The target is a DUF2750 domain-containing protein from Sphingobacteriaceae.

Target sequence: MLFKKLFSKREYARIDYTTLHNYRNKEKYFVRLKPWDWLSEKEIYVASVLNDKPTMITMHFWSQEIYLNANGEITVTELFSIAEKQYLDCRMDVPKDLDLVLIDSLERLENELKIIEFMDEKTELPFELQTPMSKQIKD

Starting minibinder: QALEYVDADEEFLELIDEGMKNGPEWADPSEAARERRRKERLRESSRELSLEEQPARLRVYDVPEEEYERIVGGQ

In silico complex, binder last:
């Protein structure tokens, strides 16, 4: 039982991701729009300008994980597979509302904070958005 | 629903300065360390906050323009 649970194929999963299946951006890629850096071993911050005010933004786990994966190389559907794998690797049950919550996070990052954007195709990020600021060579 | 805006205090700016110094090490852990850290973070976040509360946990720090330019332009 345990080994089957760890190596189960998708046809054994019983979670129906209704919100994901109906999501208009499910097959879209997504990209970071703002520079970012590590604030600690665990947390990042995002440097932005909101309503003409310079800001630094911090986020809780899944919003931060979305931002870290916002490299233009994976779709929203693939992000869900990554999230499922993280729970399974921790030997945790995958939450049945995972799709609703991750989509809510994606929409807030795009619409409220304007720090990600959805793309129809794979997109290569510029170096300044790929690499955390402290690892960049300025000039 | 509304974003929580806070003024960046000296403690927050000191954390950023620490990150400017130590960030290269934090950004390049071994693959095993990265996986261990990710697992720890998922377990910790699940204890601290329900999954459905996480999207609203966004904090926006107002940063003086001089500090912003120093942090973003001085890297």
């Amino acid at each position: 039982m345990l080994f089957k649970k760890l190596f189960s194929k998708r046809e054994y999963a019983r979670i129906d991701y209704t919100t994901l299946h109906n999501y208009r951006n499910k097959e879209k890629y997504f990209v970071r729009l703002k520079p970012w850096d590590w604030l600690s071993e665990k947390e990042i911050y995002v440097a932005s300008v909101l309503n003409d005010k310079p800001t630094m933004i911090t986020m809780h786990f899944w919003s931060q994980e979305i931002y870290l994966n916002a490299n233009g190389e994976i779709t929203v559907t693939e992000l869900f597979s990554i999230a499922e794998k993280q729970y399974l690797d921790c030997r945790m049950d995958v939450p049945k509302d995972l799709d609703l919550v991750l989509i809510d996070s994606l929409e807030r990052l795009e619409n409220e904070l304007k720090i990600i954007e959805f793309m129809d195709e794979k997109t290569e990020l510029p170096f300044e958005l790929q690499t955390p600021m402290s690892k960049q060579i300025k000039d | 629903q509304a974003l929580e805006y806070v003024d960046a205090d000296e403690e927050f700016l000191e954390l950023i300065d620490e990150g400017m110094k130590n960030g290269p090490e934090w950004a390049d852990p071994s693959e095993a360390a990265r996986e261990r850290r990710r697992k720890e973070r998922l377990r910790e976040s699940s204890r601290e906050l329900s999954l459905e509360e996480q999207p609203a946990r966004l904090r926006v720090y107002d940063v003086p323009e001089e500090e912003y330019e120093r942090i973003v332009g001085g890297q």

All complexes described here were modeled, and every binding outcome is a prediction, not a measurement.

## Design 1: L58Q/D62E

On the binder's second strand, L58 contacted target M59, R108 and L113, while D62 only grazed target K53, P54 and T55. With L58Q/D62E, predicted binding was essentially unchanged, and the starting design remained the reference. Q58 still met L113 and hydrogen-bonded to target E112, perhaps offsetting lost nonpolar contact. E62 stayed peripheral.

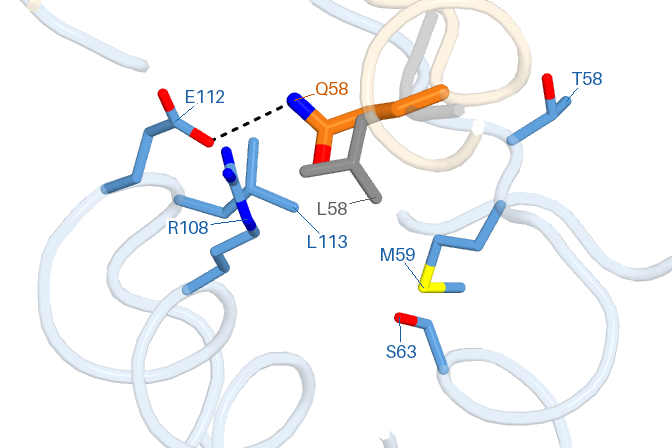
L58Q near target M59, E112 and L113, with the old side chain gray, the new one orange and target residues blue. Only one of the repeated predictions is pictured each time, with dashes for its possible hydrogen bonds; some don't hold up in repeat predictions, and the text doesn't count them.

## Design 2: L42V/V60N

L42, in the binder's second helix, sat among target F61, W62, Q86, Y87 and M92; V60 met target L50 and T55. The calculation disfavored L42V/V60N. V42 reached only target C90, and N60 only L50. Shortening one hydrophobic side chain and making another polar probably loosened both patches.

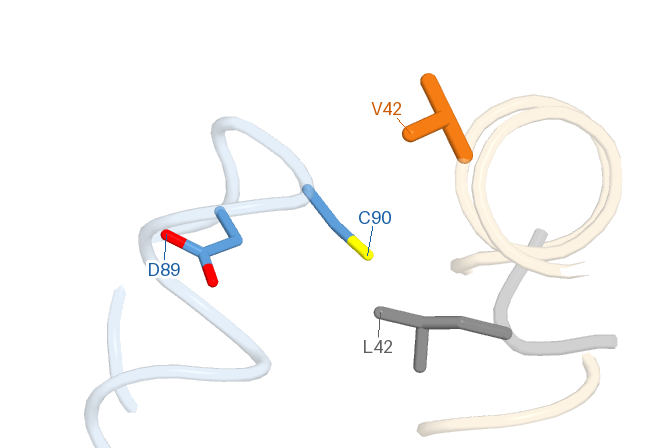
L42V near target D89 and C90, with the old binder overlaid on the new pose.

## Design 3: R43I/P55A

Binder R43 touched target C90, and P55, in the third helix, touched target V101, D104 and S105. R43I/P55A was expected to be a stronger binder and became the reference. I43 kept C90, while A55 kept V101 and made backbone hydrogen bonds to target S63 and S105. Replacing proline frees a backbone NH, a plausible benefit, though neither substitution was tested alone.

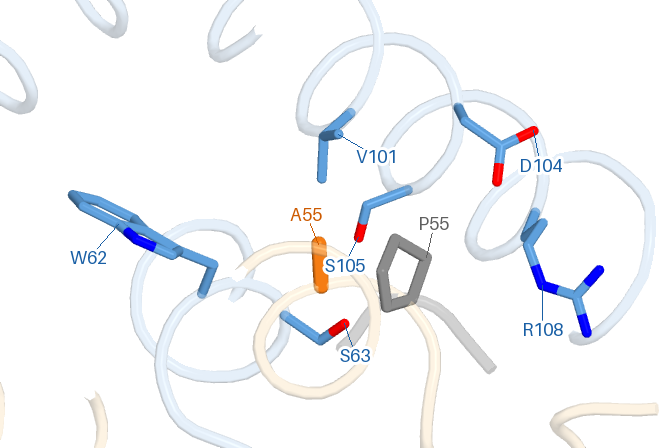
P55A near target S63, V101 and S105.

## Design 4: R37H/L42K/Y68H

Binder R37 met target E41, L42 occupied the target's F61/Y87/M92 patch, and Y68, in the fourth helix, covered target A47, S48, P54 and M56. R37H/L42K/Y68H sharply reduced predicted binding. The pose shifted: H37 hydrogen-bonded to target D89, but K42 and H68 had no lasting contacts. Charge and polarity probably suited these greasy sites poorly.

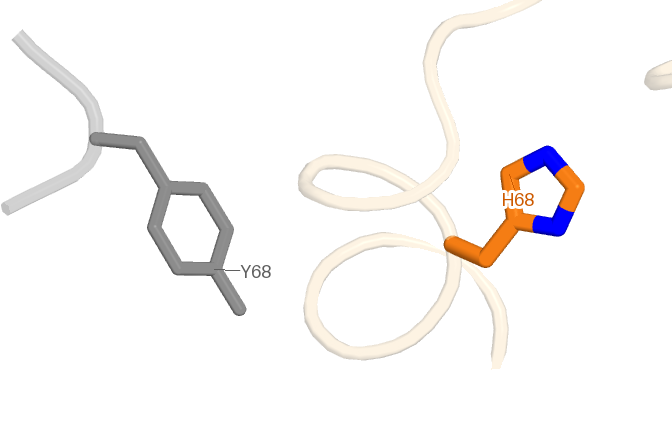
Y68H, with the old binder overlaid on the new pose and no target residue close enough to draw.

## Design 5: L3I/K39P/A56G

Binder L3 lay at the fringe of target R108, E112 and L113, K39 contacted target D89 and C90, and A56 skirted target S63 and R108. L3I/K39P/A56G was expected to bind more weakly. I3 engaged E112 and L113, P39 moved to target Q86, and G56 made little contact. Proline and glycine may have destabilized their helices.

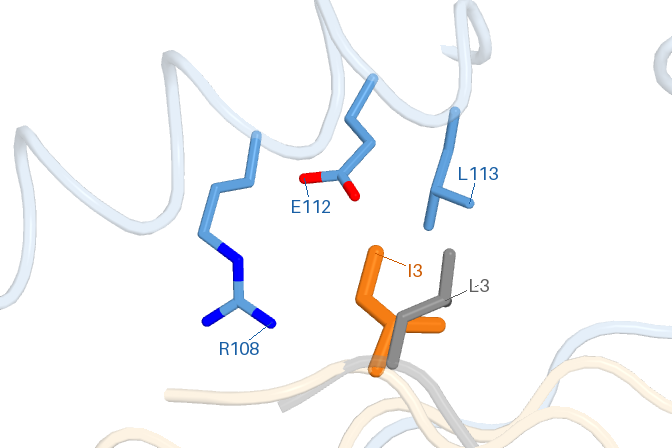
L3I near target R108, E112 and L113.

## Design 6: K39E/I43L/L49M

Binder K39 lay against target D89 and C90, I43 against C90, and loop residue L49 against target H60. K39E/I43L/L49M left predicted binding about level. E39 brought a like charge near D89, L43 added target M92, and M49 kept H60. Repulsion and extra packing may have canceled.

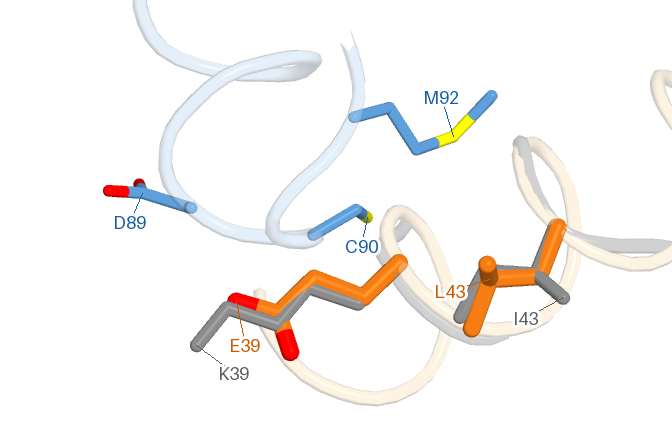
K39E/I43L near target D89, C90 and M92.

## Design 7: I16K/R41M

I16, in the binder's first helix, rested on target Y45. R41 contacted target K42 and F61 and formed a salt bridge with target E65. The calculation strongly disfavored I16K/R41M. No reliable complex emerged, so new contacts could not be read; burying lysine against Y45 was one possible cause.

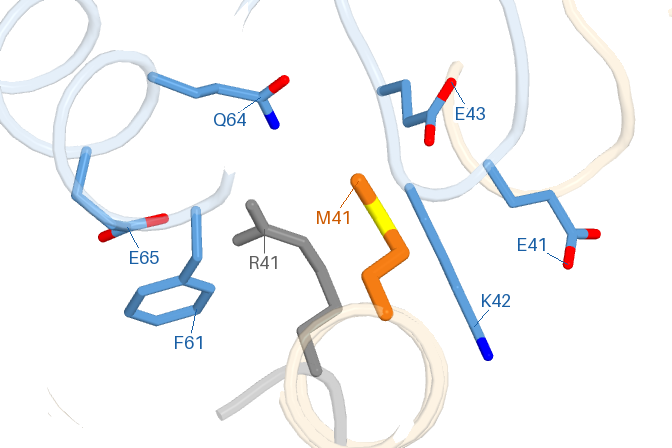
R41M overlaid on the reference pose, near target K42, F61 and E65.

## Design 8: L3V/L15R/L58I

Binder L3 brushed target R108, E112 and L113, L15 touched target L39, and L58 met target M59 and L113. Predicted binding improved with L3V/L15R/L58I, which became the reference. V3 settled against R108 and E112, I58 added R108, and R15 kept L39 while forming a salt bridge with target E43. Both that charge pair and the strand preference of β-branched valine and isoleucine could have contributed.

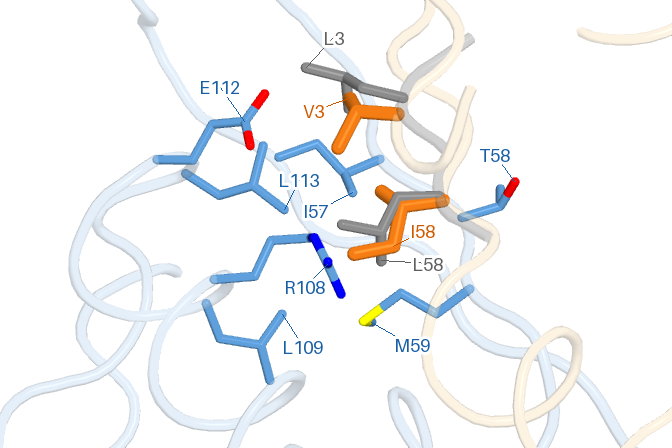
L3V/L58I near target M59, R108, E112 and L113.

## Design 9: L49G/R57M

Binder loop residues L49 and R57 both contacted target H60, R57 also through a backbone hydrogen bond. L49G/R57M was expected to be a weaker binder. G49 lost contact, M57 hardly reached H60, and binder Q54 lost its backbone bonds to target W62 and S63. A more flexible loop may have loosened this stretch.

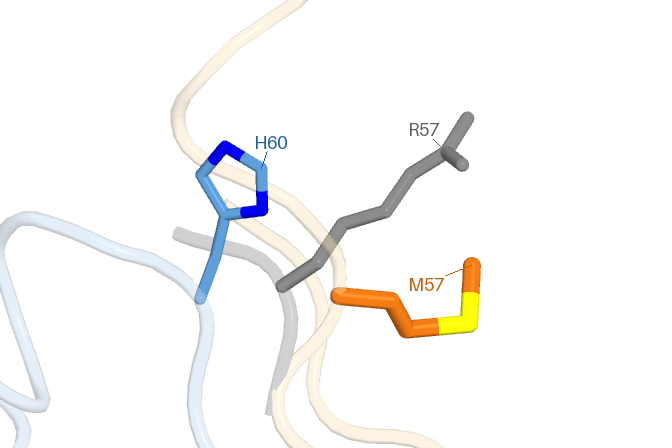
R57M near target H60.

## Design 10: E44D/Y61R/Y68L

Binder E44 formed a salt bridge with target K42, Y61 lay over target M56 and T58, and Y68 spanned target A47, S48, V49, P54 and M56. E44D/Y61R/Y68L reduced predicted binding. The shorter D44 lost the bridge, R61 kept a backbone bond to M56 but traded packing for a hydrogen bond to T58, and L68 retained only A47 and P54. Lost aromatic coverage likely contributed.

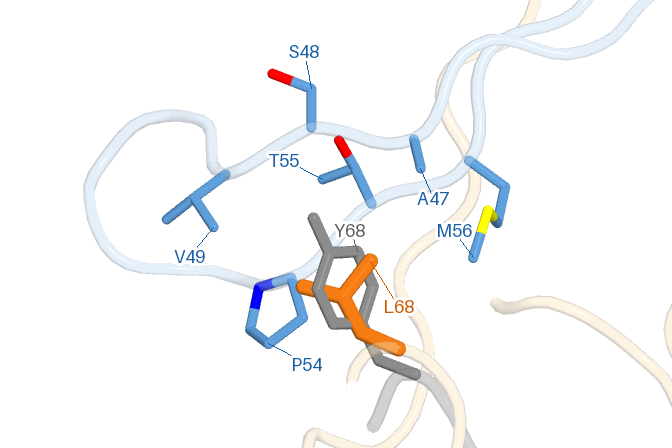
Y68L near target A47, P54 and M56.

## Design 11: E35D/L42A

Binder E35 sat near like-charged target D89, and L42 contacted target F61, Q86, Y87, C90 and M92. E35D/L42A was expected to be a much weaker binder. D35 made no persistent contact, and A42 reached only F61. Since E35 had offered no evident attraction, emptying the leucine's site was the likelier cause.

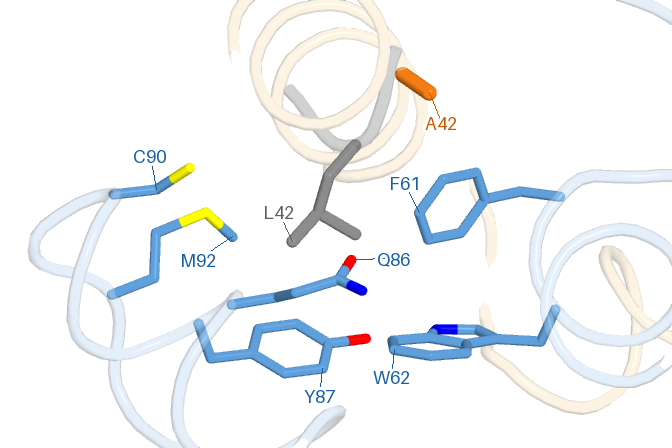
L42A near target F61, Y87 and M92.

## Design 12: V3I/R41A/Y68F

Binder V3 met target R108 and E112, R41 paired with target E65, and Y68 covered the target strands around P54. The calculation was indifferent to V3I/R41A/Y68F. I3 contacted E112 and target L113, A41 lost the salt bridge, and F68 preserved tyrosine's packing while adding target T55. The ring apparently mattered more than its hydroxyl.

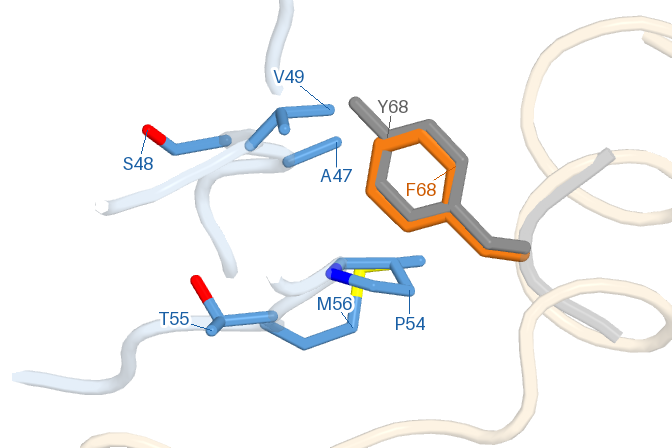
Y68F near target A47, P54, T55 and M56.

## Design 13: E53D/R57Y/V63L

Binder E53 lay at the edge of target H60, R57 bonded to its backbone, and V63 bonded to target P54's backbone while touching T55 and M56. Predicted binding held steady with E53D/R57Y/V63L. D53 gained a backbone hydrogen bond to H60, while Y57 and L63 preserved the existing bonds, probably explaining the tolerance.

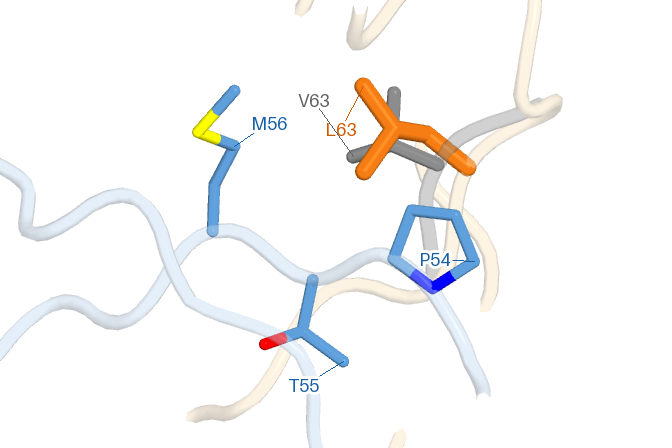
V63L near target P54, T55 and M56.

## Design 14: L49I/E65I

Binder L49 touched target H60, and binder E65 touched target P54. L49I/E65I was expected to bind about as well as the reference. Each isoleucine kept the same partner, suggesting that position 49 accepted a similar hydrophobe and position 65 needed no charge.

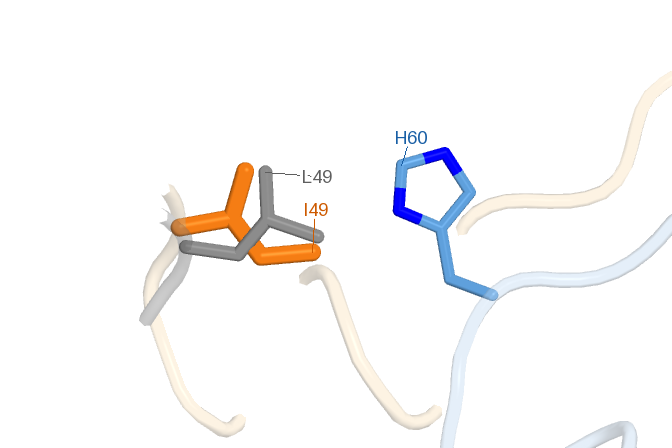
L49I near target H60.

## Design 15: R41A/Q75E

Binder R41 engaged target K42, F61 and E65; terminal Q75 contacted target M133 and the S134 backbone. R41A/Q75E left predicted binding effectively unchanged. A41 retained only F61, and E75 disengaged. Arginine again seemed dispensable, pointing toward I16K in design 7, although methionine at 41 was never tested alone.

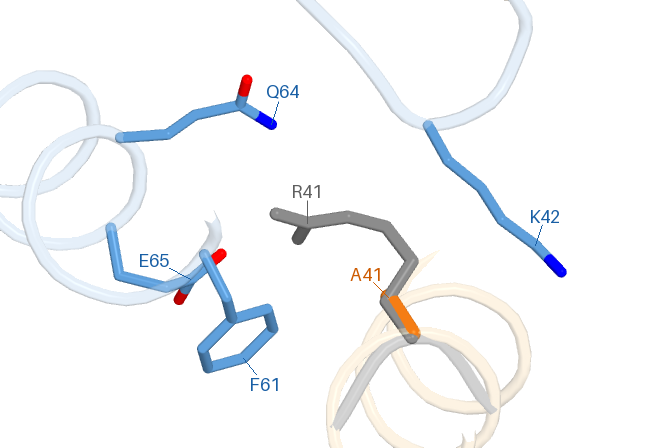
R41A near target K42, F61 and E65.

## Design 16: L51P/E53F

In the binder's third helix, L51 nestled against target P95, D97, L98 and V101, while E53 scarcely reached target H60. L51P/E53F was disfavored by the calculation. P51 lost those partners, F53 stayed marginal, and binder Q54's backbone bonds to target W62 and S63 disappeared. Proline probably removed an anchor and disturbed the helix.

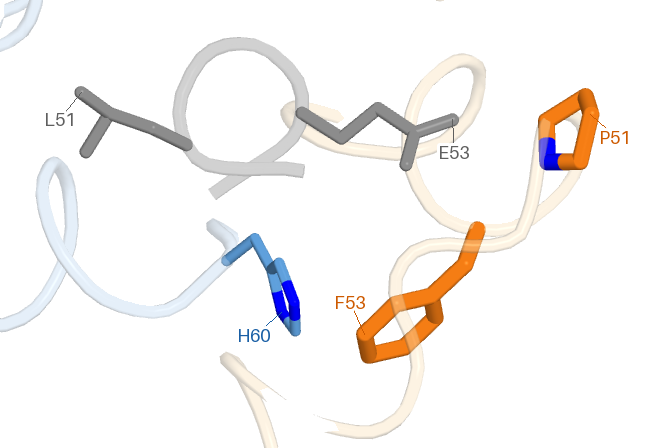
L51P/E53F near target H60, with the old binder overlaid on the new pose.

## Design 17: R38L/K39G/E53K

Binder R38 contacted target E65, K39 met target D89 and C90, and E53 grazed target H60. Predicted binding fell with R38L/K39G/E53K. L38 added target F61 and Q86, but G39 made only faint contact and K53 remained peripheral. Like proline earlier, glycine at 39 may have weakened the helix carrying L42.

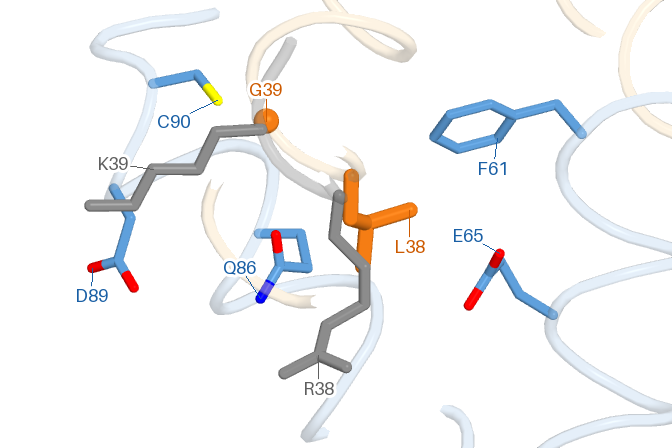
R38L/K39G near target F61, Q86, D89 and C90.

## Design 18: R38K/E40Q

Binder R38 lay against target E65, and E40 only skimmed target K42. R38K/E40Q made no appreciable difference to predicted binding. K38 switched to target Q86, and Q40 had no regular partner, consistent with tolerant positions at the rim.

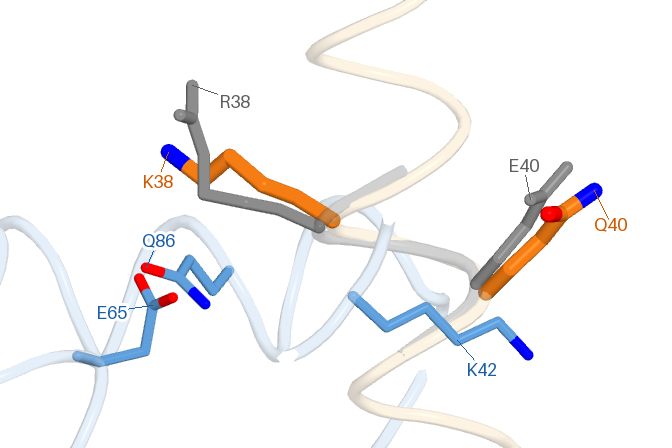
R38K/E40Q near target K42, E65 and Q86.

## Design 19: V3W/V60S

Binder V3 contacted target R108 and E112, and V60 contacted target T55 and I57. V3W/V60S greatly reduced predicted binding. The binder adopted a different pose, with W3 on target A47, P54, T55 and M56 and S60 disengaged. Tryptophan may have been too bulky for the original site, while serine gave up nonpolar strand contacts.

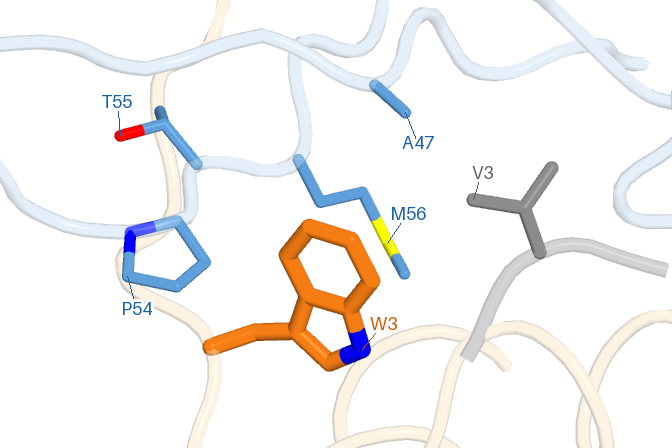
V3W near target A47, P54, T55 and M56, with the old binder overlaid on the new pose.

## What the predictions favor

Design 8 was the best overall, carrying L3V/L15R/R43I/P55A/L58I. Its interface was modeled confidently, and it was expected to be a much stronger binder than the starting design.

Final sequence: QAVEYVDADEEFLERIDEGMKNGPEWADPSEAARERRRKERLIESSRELSLEEQAARIRVYDVPEEEYERIVGGQ

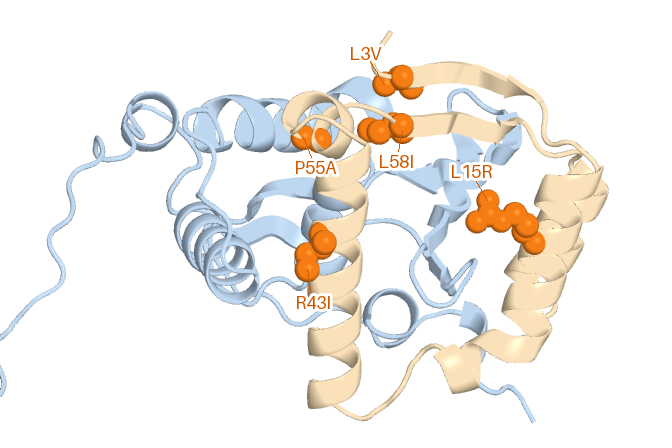
The final complex, with the target pale blue, the binder pale orange and side chains that differ from the start as orange spheres.

Substitutions always came in groups, so individual preferences remain inferences. The predictions favored backbone pairing of binder 57, 59, 61 and 63 with target H60, T58, M56 and P54, surrounded by hydrophobic anchors: leucine at binder 42 for target F61/Y87/M92, leucine at 51 for target P95/L98/V101, and an aromatic at 68 over target A47/P54/M56. They also supported keeping binder I16, V60 and Y61, with modest β-branched residues at 3 and 58, alanine at 55, and arginine at 15 facing target E43.

Binder 41, 65 and 75 appeared permissive. The calculations argued against shrinking the anchors or making them polar, placing tryptophan at 3, and introducing proline or glycine into the binder's interface helices or the loop at 49.